# Designing a nanobody against an SRPBCC family protein

The target, an SRPBCC family protein from Salegentibacter: MESIEHVNYIKAPIAKVYKTLTTKEGLGNVWTKKLKVKPEIGFVNEFDFDEGYITKFKVIELIENNKIVWECIASDEEWVGTKVSFGLSEKDNVTTVTLKHYYWRERTGFYRWCNYNWAMFLYRLKTYIEN

The starting nanobody (VHH): QVQLVETGGGLVQPGGSLKLSCAASGSPVSMYVVGWYRQAPGKQRELVATMRPSGSTYSEDSVKGRFTISRDNAKNTVYLQMNSLKPEDTAVYYCNARDVFFDAPDYWGQGTQVTVSS

Structure prediction before any mutation:
């Protein structure tokens, strides 16, 4: 099983970062404009990339200001069964965000394309929160 | 930066078939989420079918089983095979490409007319 892993540093309180990653408003400014999101274990987050189908991530873990885990239950076949996690910690008014997208079956061309796009996600997250 | 050119449209009788082509230049088509959209006179543009860089496909319910999106990476071309055509399929068909998994600027072709009538 393969994993995509990135780290990012955001000059903001951890509560603001956690809120951005768990709410419709936050993710709607960072990822997709058409979405359904709630910070509730068992809720199925929906992200519409204007591709005719909805990418669905079930919320499987939430620890406030600490950890968020999603399981992909509908999307591209390579994504189904994978998990996305955000690990958060704060020191000296800087929040560290550790992103993992794990349980990929292999490192395909699509895996590498997503690796680049997840790095861009973290850059957009930083830019949104800090500005 | 990718340029997209659609061909293969035309006039066809109900029940007929057409194959649309979208020739891409400037970038490999496999780098994009590619799609076919259509717009009938006086209606909003609607999605017909998409393919992700992975090769995974989606088709709208109204065309499922009749239309198939495909890609030939060696020719840098995307196709839409349209079978069992109906008058309701009459529209300008557009090829589309997008290179990120965010809401981002899209690349569009100029479109090709498909007319289904007796």
């Amino acid at each position: 099983m393969e994993s995509i892993e990135h780290v990012n540093y955001i000059k903001a309180p951890i509560a603001k970062v956690y809120k951005t990653l768990t709410t419709k408003e936050g993710l709607g400014n960072v990822w997709t404009k058409k979405l359904k999101v709630k910070p509730e274990i068992g809720f199925v987050n929906e992200f519409d990339f204007d591709e005719g189908y909805i990418t669905k991530f079930k919320v499987i873990e939430l620890i406030e200001n600490n950890k968020i885990v999603w399981e992909c239950i509908a999307s591209d076949e390579e994504w189904v069964g994978t998990k996305v996690s955000f690990g958060l910690s704060e020191k000296d008014n800087v929040t560290t965000v550790t992103l993992k997208h794990y349980y990929w079956r292999e490192r395909t061309g699509f895996y590498r394309w997503c690796n680049y796009n997840w790095a861009m996600f973290l850059y957009r997250l930083k830019t949104y929160i800090e500005n | 930066q990718v340029q997209l050119v659609e061909t293969g449209g035309g006039l066809v009788q109900p029940g007929g078939s057409l194959k649309l082509s979208c020739a891409a230049s400037g970038s490999p088509v496999s780098m994009y989420v590619v799609g076919w959209y259509r717009q009938a006179p006086g209606k909003q543009r609607e999605l017909v079918a998409t393919m992700r860089p992975s090769g995974s496909t989606y088709s709208e319910d109204s065309v499922k089983g009749r239309f198939t999106i495909s890609r030939d990476n060696a020719k840098n071309t995307v196709y839409l095979q349209m079978n069992s055509l109906k008058p309701e399929d009459t529209a300008v068909y557009y090829c589309n490409a997008r290179d990120v998994f965010f809401d981002a600027p899209d690349y569009w072709g100029q479109g090709t007319q498909v007319t289904v009538s007796s």

The site combines helices bearing W79, F110, W113, N117 and F121, strands bearing F49 and Y53, and loops bearing W31, E51 and D76. The nanobody meets it mostly through its CDR2 and CDR3 loops. All structures and binding effects here are computed, not measured, and may be mistaken.

Every substitution is made in the nanobody, on the best design so far, and is judged against that design. Residues belong to the nanobody unless assigned to the target. Numbering runs sequentially along each chain and follows no antibody scheme.

## 1. F102D

Problem: F102 in CDR3 rests against target W31, N117, M120, F121 and R124. Is F102D likely to harm binding?

Solution: Yes, it is predicted to be harmful, and is dropped. The model finds no reliable binding pose. Aspartate might pair with target R124, but a small charged group probably cannot replace a ring on this largely hydrophobic patch.

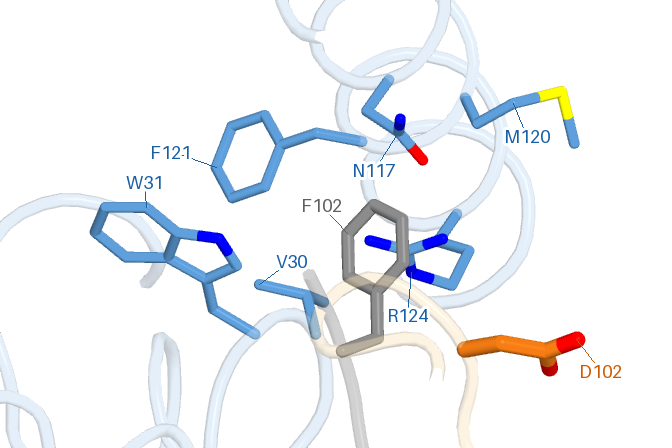
F102D near target W31, M120, F121 and R124, with the old side chain gray, the new one orange and target residues blue. These views use one predicted model apiece and draw its polar contacts as dashes; a bond that most other predictions lack is treated as absent in the text.

## 2. D99Y

Problem: D99 in CDR3 only grazes target W113 and N117. Does D99Y push predicted affinity up or down?

Solution: Up, and Y99 is carried forward. It hydrogen-bonds to target N117, probably helped by its longer reach. Neighbouring V100 gains packing on target Y53 and W113, and framework Y37 bonds to target E51, although CDR2 gives up some contacts with target G52 and D76.

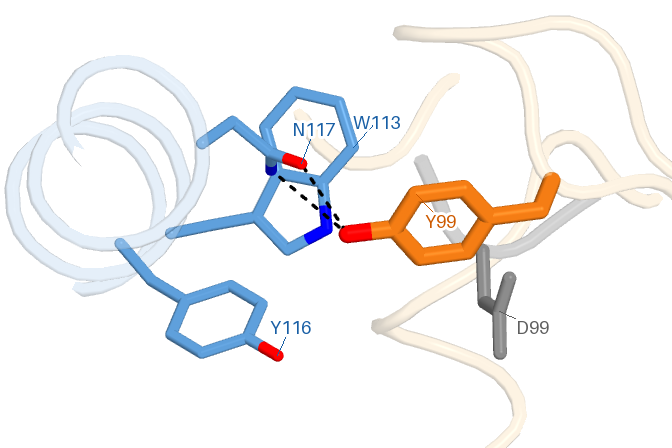
D99Y beside target W113, Y116 and N117.

## 3. V100P

Problem: V100 in CDR3 lies against target F49, Y53 and W113. In the model, does V100P help or hurt?

Solution: It hurts, so valine stays. Of those target rings, proline keeps only W113, and F101 loses target W79. A new salt bridge from D103 to target R124 does not compensate. Proline's constrained backbone may fit this aromatic cluster poorly.

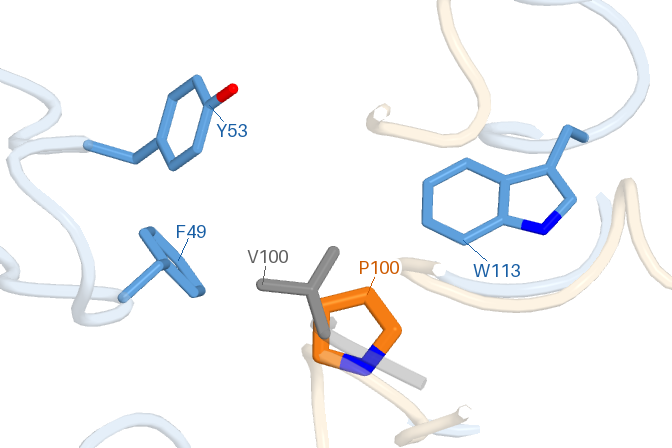
V100P among target F49, Y53 and W113.

## 4. Y99I

Problem: Y99 forms a hydrogen bond with target N117. With Y99I swapped in, is the nanobody expected to hold the target any differently?

Solution: Yes, its predicted hold is far weaker, and tyrosine stays. Isoleucine merely brushes target W113 and N117, while V33 and V100 lose target Y53. Being shorter and unable to hydrogen-bond through its side chain, it probably anchors the loop less well.

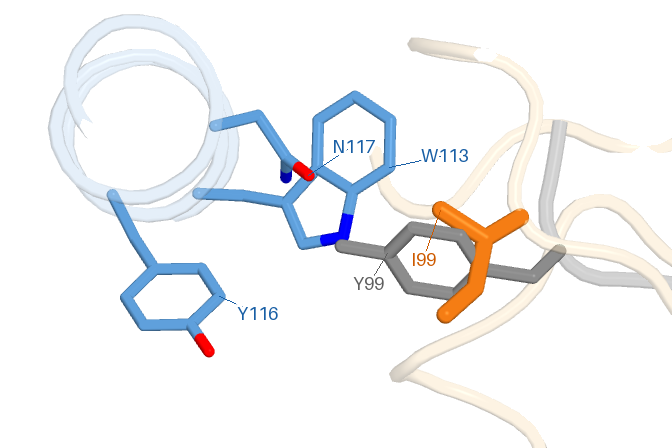
Y99I beside target W113, Y116 and N117.

## 5. T50N

Problem: T50 in CDR2 has no lasting contact with the target. How does T50N affect predicted recognition?

Solution: Recognition improves in the model, and N50 joins Y99 in the best design so far. Asparagine makes only a glancing contact with target E51. An amide is a reasonable neighbour for a carboxylate, but so faint a contact does not explain the gain.

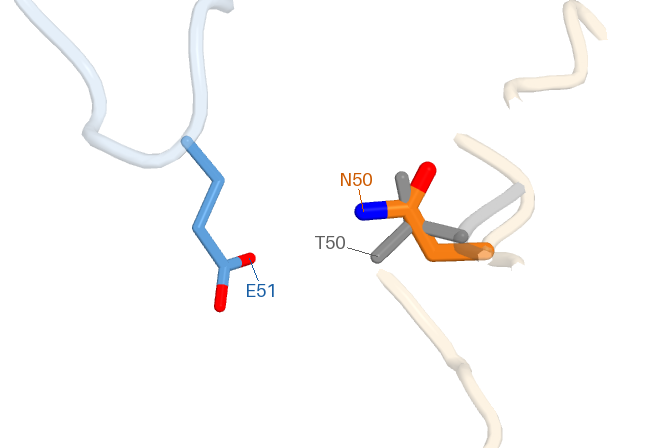
T50N near target E51.

## 6. Y58N

Problem: Y58 in CDR2 has had no steady target contact since D99Y. Which way does predicted affinity move with Y58N?

Solution: It stays about level, and the substitution is not kept. Asparagine just grazes target E51. The ring has no steady partner to lose, which may be why removing it matters little.

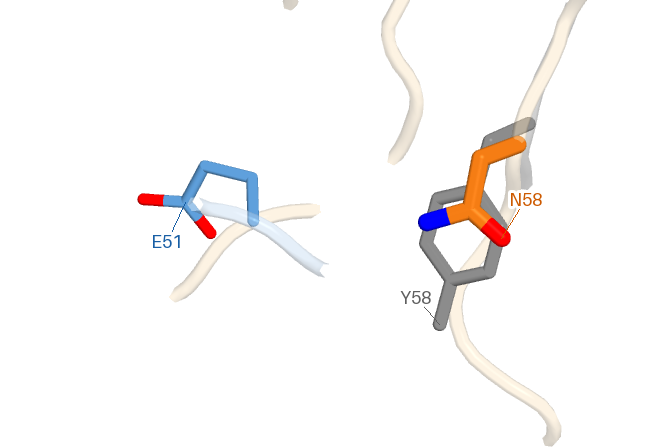
Y58N near target E51.

## 7. P53W

Problem: P53 in CDR2 nestles against target F110 and W113. Is P53W likely to be harmful to binding?

Solution: Yes, it is predicted to be very harmful, so proline stays. Tryptophan touches the same target rings, but R98 loses its salt bridge to target E51, and S54 its packing on target D76. The extra bulk, or the loss of proline's rigidity, may shift the nanobody.

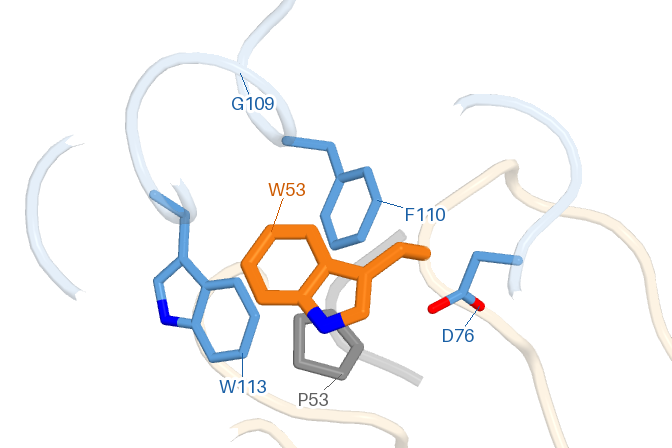
P53W near target D76, F110 and W113.

## 8. S54L

Problem: S54 in CDR2 hydrogen-bonds to target D76 and lies against target F110. Does S54L raise or lower predicted affinity?

Solution: It lowers it sharply and is discarded. No dependable pose emerges. Leucine has no hydroxyl to offer the aspartate and probably crowds a spot that suits a small polar residue.

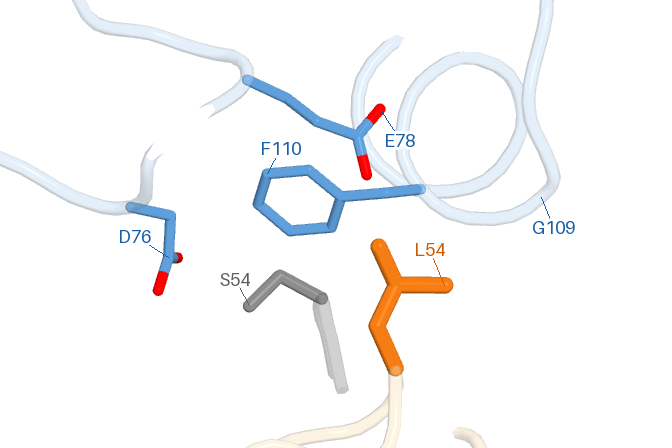
S54L near target D76, E78 and F110.

## 9. V33W and R52K

Problem: V33 in CDR1 and R52 in CDR2 both lean on target Y53, and R52 forms a salt bridge with target D76. Do V33W and R52K together help or hurt predicted binding?

Solution: They hurt badly, and neither is kept. W33 still touches target Y53, while K52 leaves it and pairs with target D76 and E77. Framework Y37 and L47 lose contacts with target E51, and D106 comes near that like charge. The interface seems to shift, but the blame cannot be divided between the substitutions.

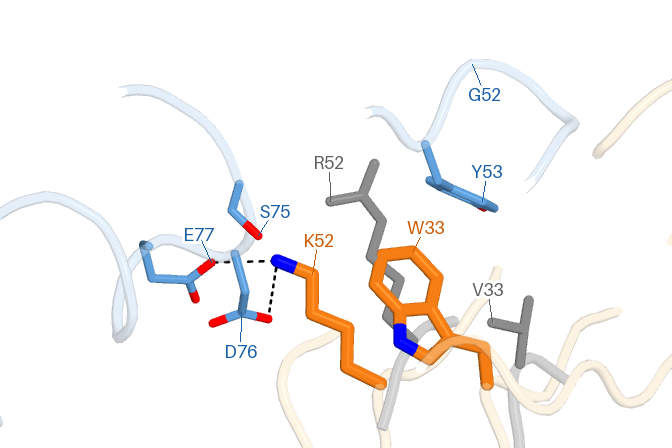
R52K and V33W near target Y53, D76 and E77.

## 10. T57I

Problem: T57 in CDR2 makes no steady contact with the target. Does the T57I variant hold on any differently in the model?

Solution: Not really, so threonine stays. Isoleucine also finds no partner, which probably explains the tolerance. N50 gains a hydrogen bond to target E51 without a clear predicted benefit.

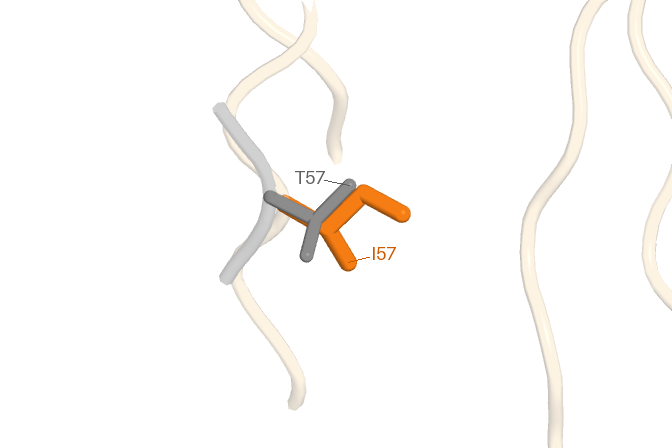
T57I, with no target residue close enough to be drawn.

## 11. V29S and Y58N

Problem: Neither V29 in CDR1 nor Y58 in CDR2 steadily touches the target. What do V29S and Y58N together do to predicted recognition?

Solution: Recognition suffers in the model, and both are dropped. S29 stays clear of the target and N58 bonds to the backbone of target E51, but V33 loses target Y53, and V100 loses target F49 and Y53. Since Y58N alone is about neutral, suspicion falls on V29S or the combination. Valine may support CDR1 from within.

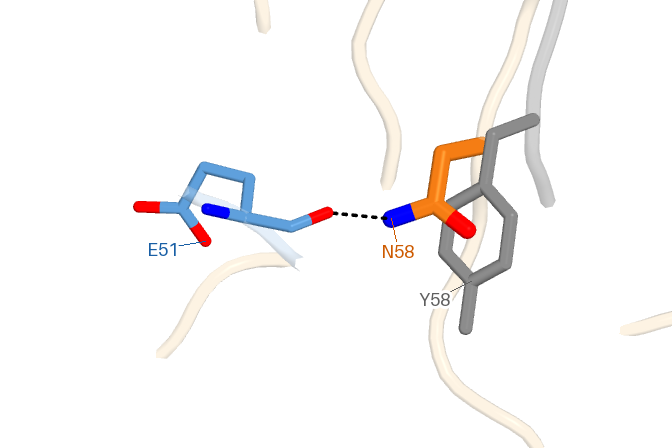
Y58N beside target E51.

## 12. R98G

Problem: R98 in CDR3 forms a salt bridge with target E51 and a hydrogen bond to the backbone of target F49. In which direction does R98G move predicted affinity?

Solution: Steeply downward, so arginine stays. Glycine makes no lasting contact, L47 loses target E51, and V100 loses target Y53. The likely cost is the missing positive charge at this acidic edge, perhaps along with a floppier CDR3.

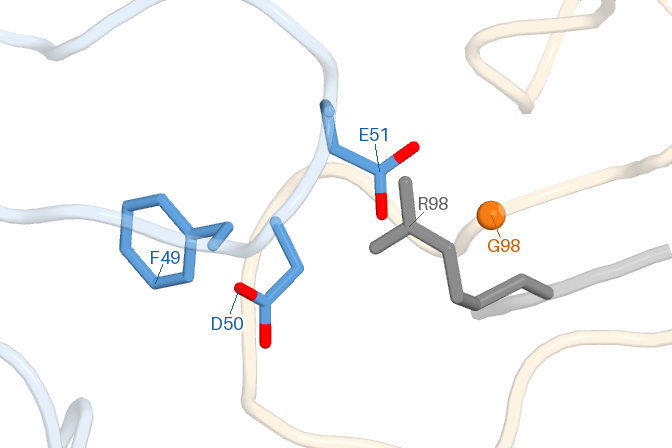
R98G near target F49, D50 and E51.

## 13. Y99L

Problem: Y99 both rests on target N117 and hydrogen-bonds to it. Is Y99L likely to harm binding?

Solution: Yes, severe harm is predicted, and tyrosine stays. The model cannot place the nanobody with confidence. Together with the isoleucine result, this suggests that hydrophobic bulk alone cannot replace tyrosine.

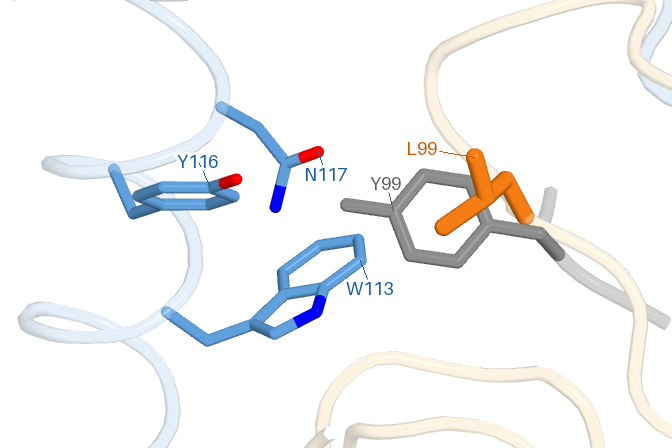
Y99L beside target W113, Y116 and N117.

## 14. Y58N and V100P

Problem: Y58 has no steady partner, whereas V100 contacts target F49, Y53 and W113. Do Y58N and V100P together push predicted affinity up or down?

Solution: Far down, and neither is kept. N58 skims target E51, P100 retains only target W113, and V33 loses target Y53. Proline is the likelier cause, since it loses the same packing on its own in design 3, whereas Y58N alone changes little.

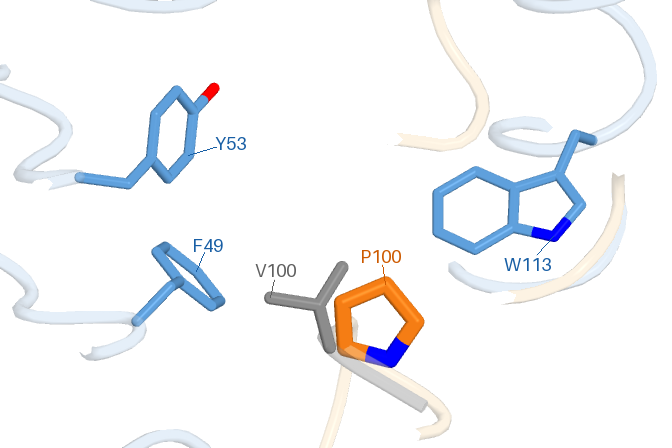
V100P among target F49, Y53 and W113.

## 15. F101S

Problem: F101 in CDR3 sits among target W31, W79, W113, N117 and W118, and forms a backbone hydrogen bond with target W31. Does F101S help or hurt in the model?

Solution: It hurts greatly, so phenylalanine stays. The pose changes, leaving serine only brushing target R124. F102 loses target M120 and F121, and R52 its salt bridge to target D76. New hydrogen bonds elsewhere do not compensate, probably because serine leaves the tryptophan-lined pocket empty.

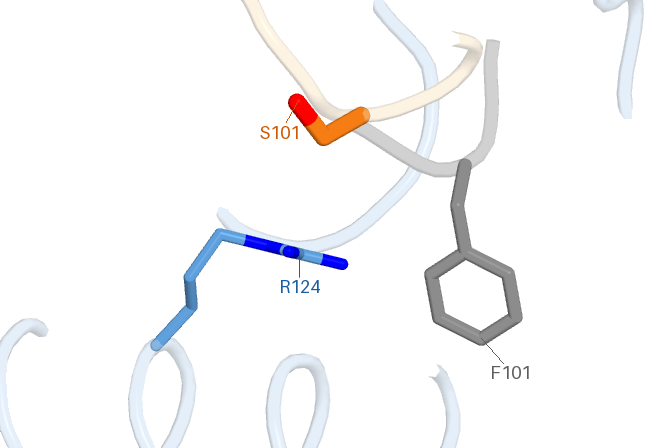
F101S near target R124, with the old nanobody laid onto the new pose.

## 16. Y99S

Problem: Y99 reaches target N117 with a hydrogen bond and packs against it. With Y99S swapped in, does the predicted hold change?

Solution: Yes, the modelled hold is much weaker, and tyrosine stays. Serine has a hydroxyl but makes no steady contact. Taken with aspartate, isoleucine and leucine, this suggests the position needs both tyrosine's long ring and its polar tip.

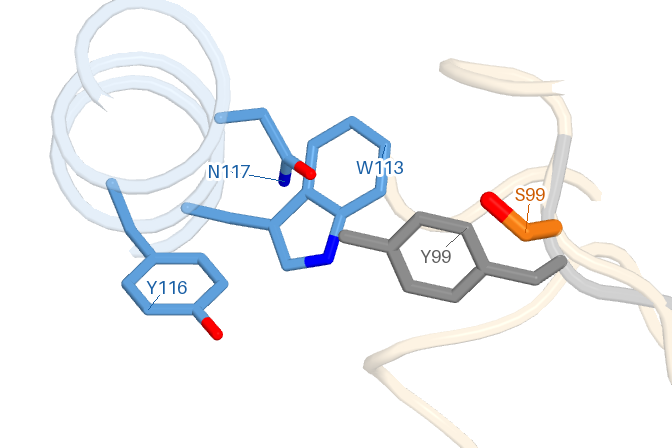
Y99S beside target W113, Y116 and N117.

## 17. V33T and F101L

Problem: V33 touches target Y53, and F101 occupies the pocket lined by target W31, W79, W113 and W118. How do V33T and F101L together affect predicted recognition?

Solution: Recognition suffers heavily in the model, and both are discarded. T33 loses target Y53. L101 meets target F49, W113 and N117 but loses target W31, W79 and W118. Leucine may underfill the pocket, consistent with the serine result, though neither substitution is tested alone.

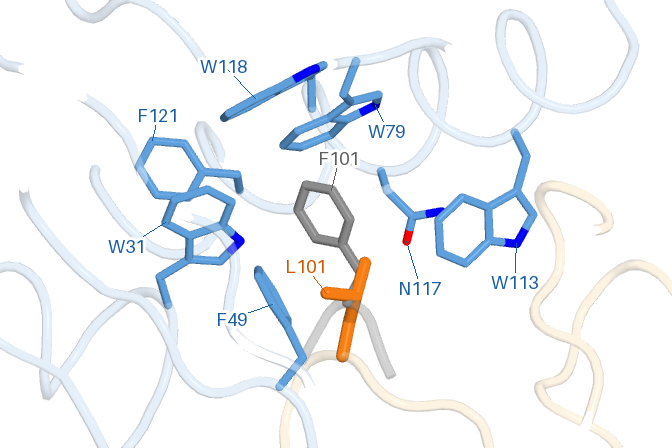
F101L near target W31, F49, W79, W113 and W118.

## 18. A104G and D106R

Problem: A104 and D106, both in CDR3, lack steady target contacts. Which way does predicted affinity move with A104G and D106R?

Solution: Upward, and both are kept. G104 still has no partner, while R106 forms a salt bridge with target E51 and R98 gains a hydrogen bond to the backbone of target D50. Reversing the charge beside an acidic patch is a plausible reason, but glycine may also let the loop adjust, so the credit belongs to the pair.

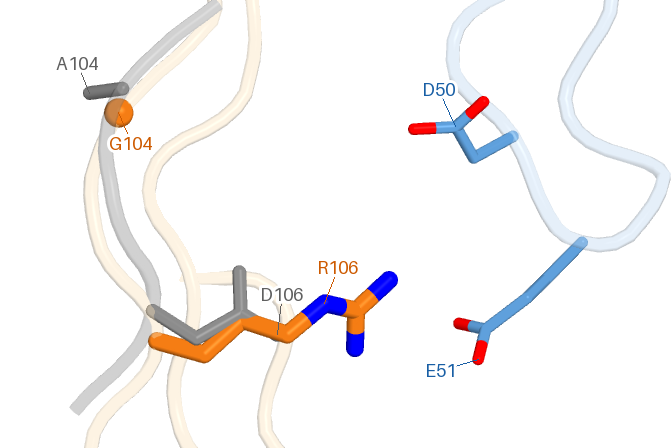
D106R and A104G near target D50 and E51.

## The final design and what the target wants

Design 18 is the best overall, carrying T50N, D99Y, A104G and D106R: QVQLVETGGGLVQPGGSLKLSCAASGSPVSMYVVGWYRQAPGKQRELVANMRPSGSTYSEDSVKGRFTISRDNAKNTVYLQMNSLKPEDTAVYYCNARYVFFDGPRYWGQGTQVTVSS

It is predicted to bind far better than the starting nanobody, and its interface is modelled with confidence.

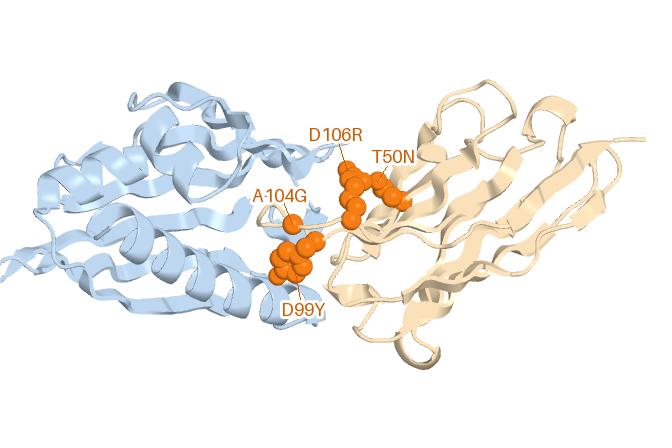
The final complex, with the target pale blue, the nanobody pale orange and side chains that differ from the start as orange spheres.

The predictions favor a hydrophobic, largely aromatic CDR3 core. F101 fills the target's tryptophan pocket, F102 covers target M120 and F121, and V100 fits against target F49, Y53 and W113. Beside them, tyrosine is the best residue tried at 99, supplying reach and a hydrogen bond to target N117.

Around that core, they favor positive and polar partners for the target's acids: R98 and R106 (the latter tested only with G104) for target E51, and R52 and a small S54 for target D76. Compact P53 suits target F110 and W113. Asparagine is preferred to threonine at 50 for unclear reasons, while 57 and 58 tolerate the single substitutions tried.

The predictions argue against small polar residues at 101 or 102, shorter side chains at 99, proline at 100, added bulk at 53 or 54, and removing the arginine at 98.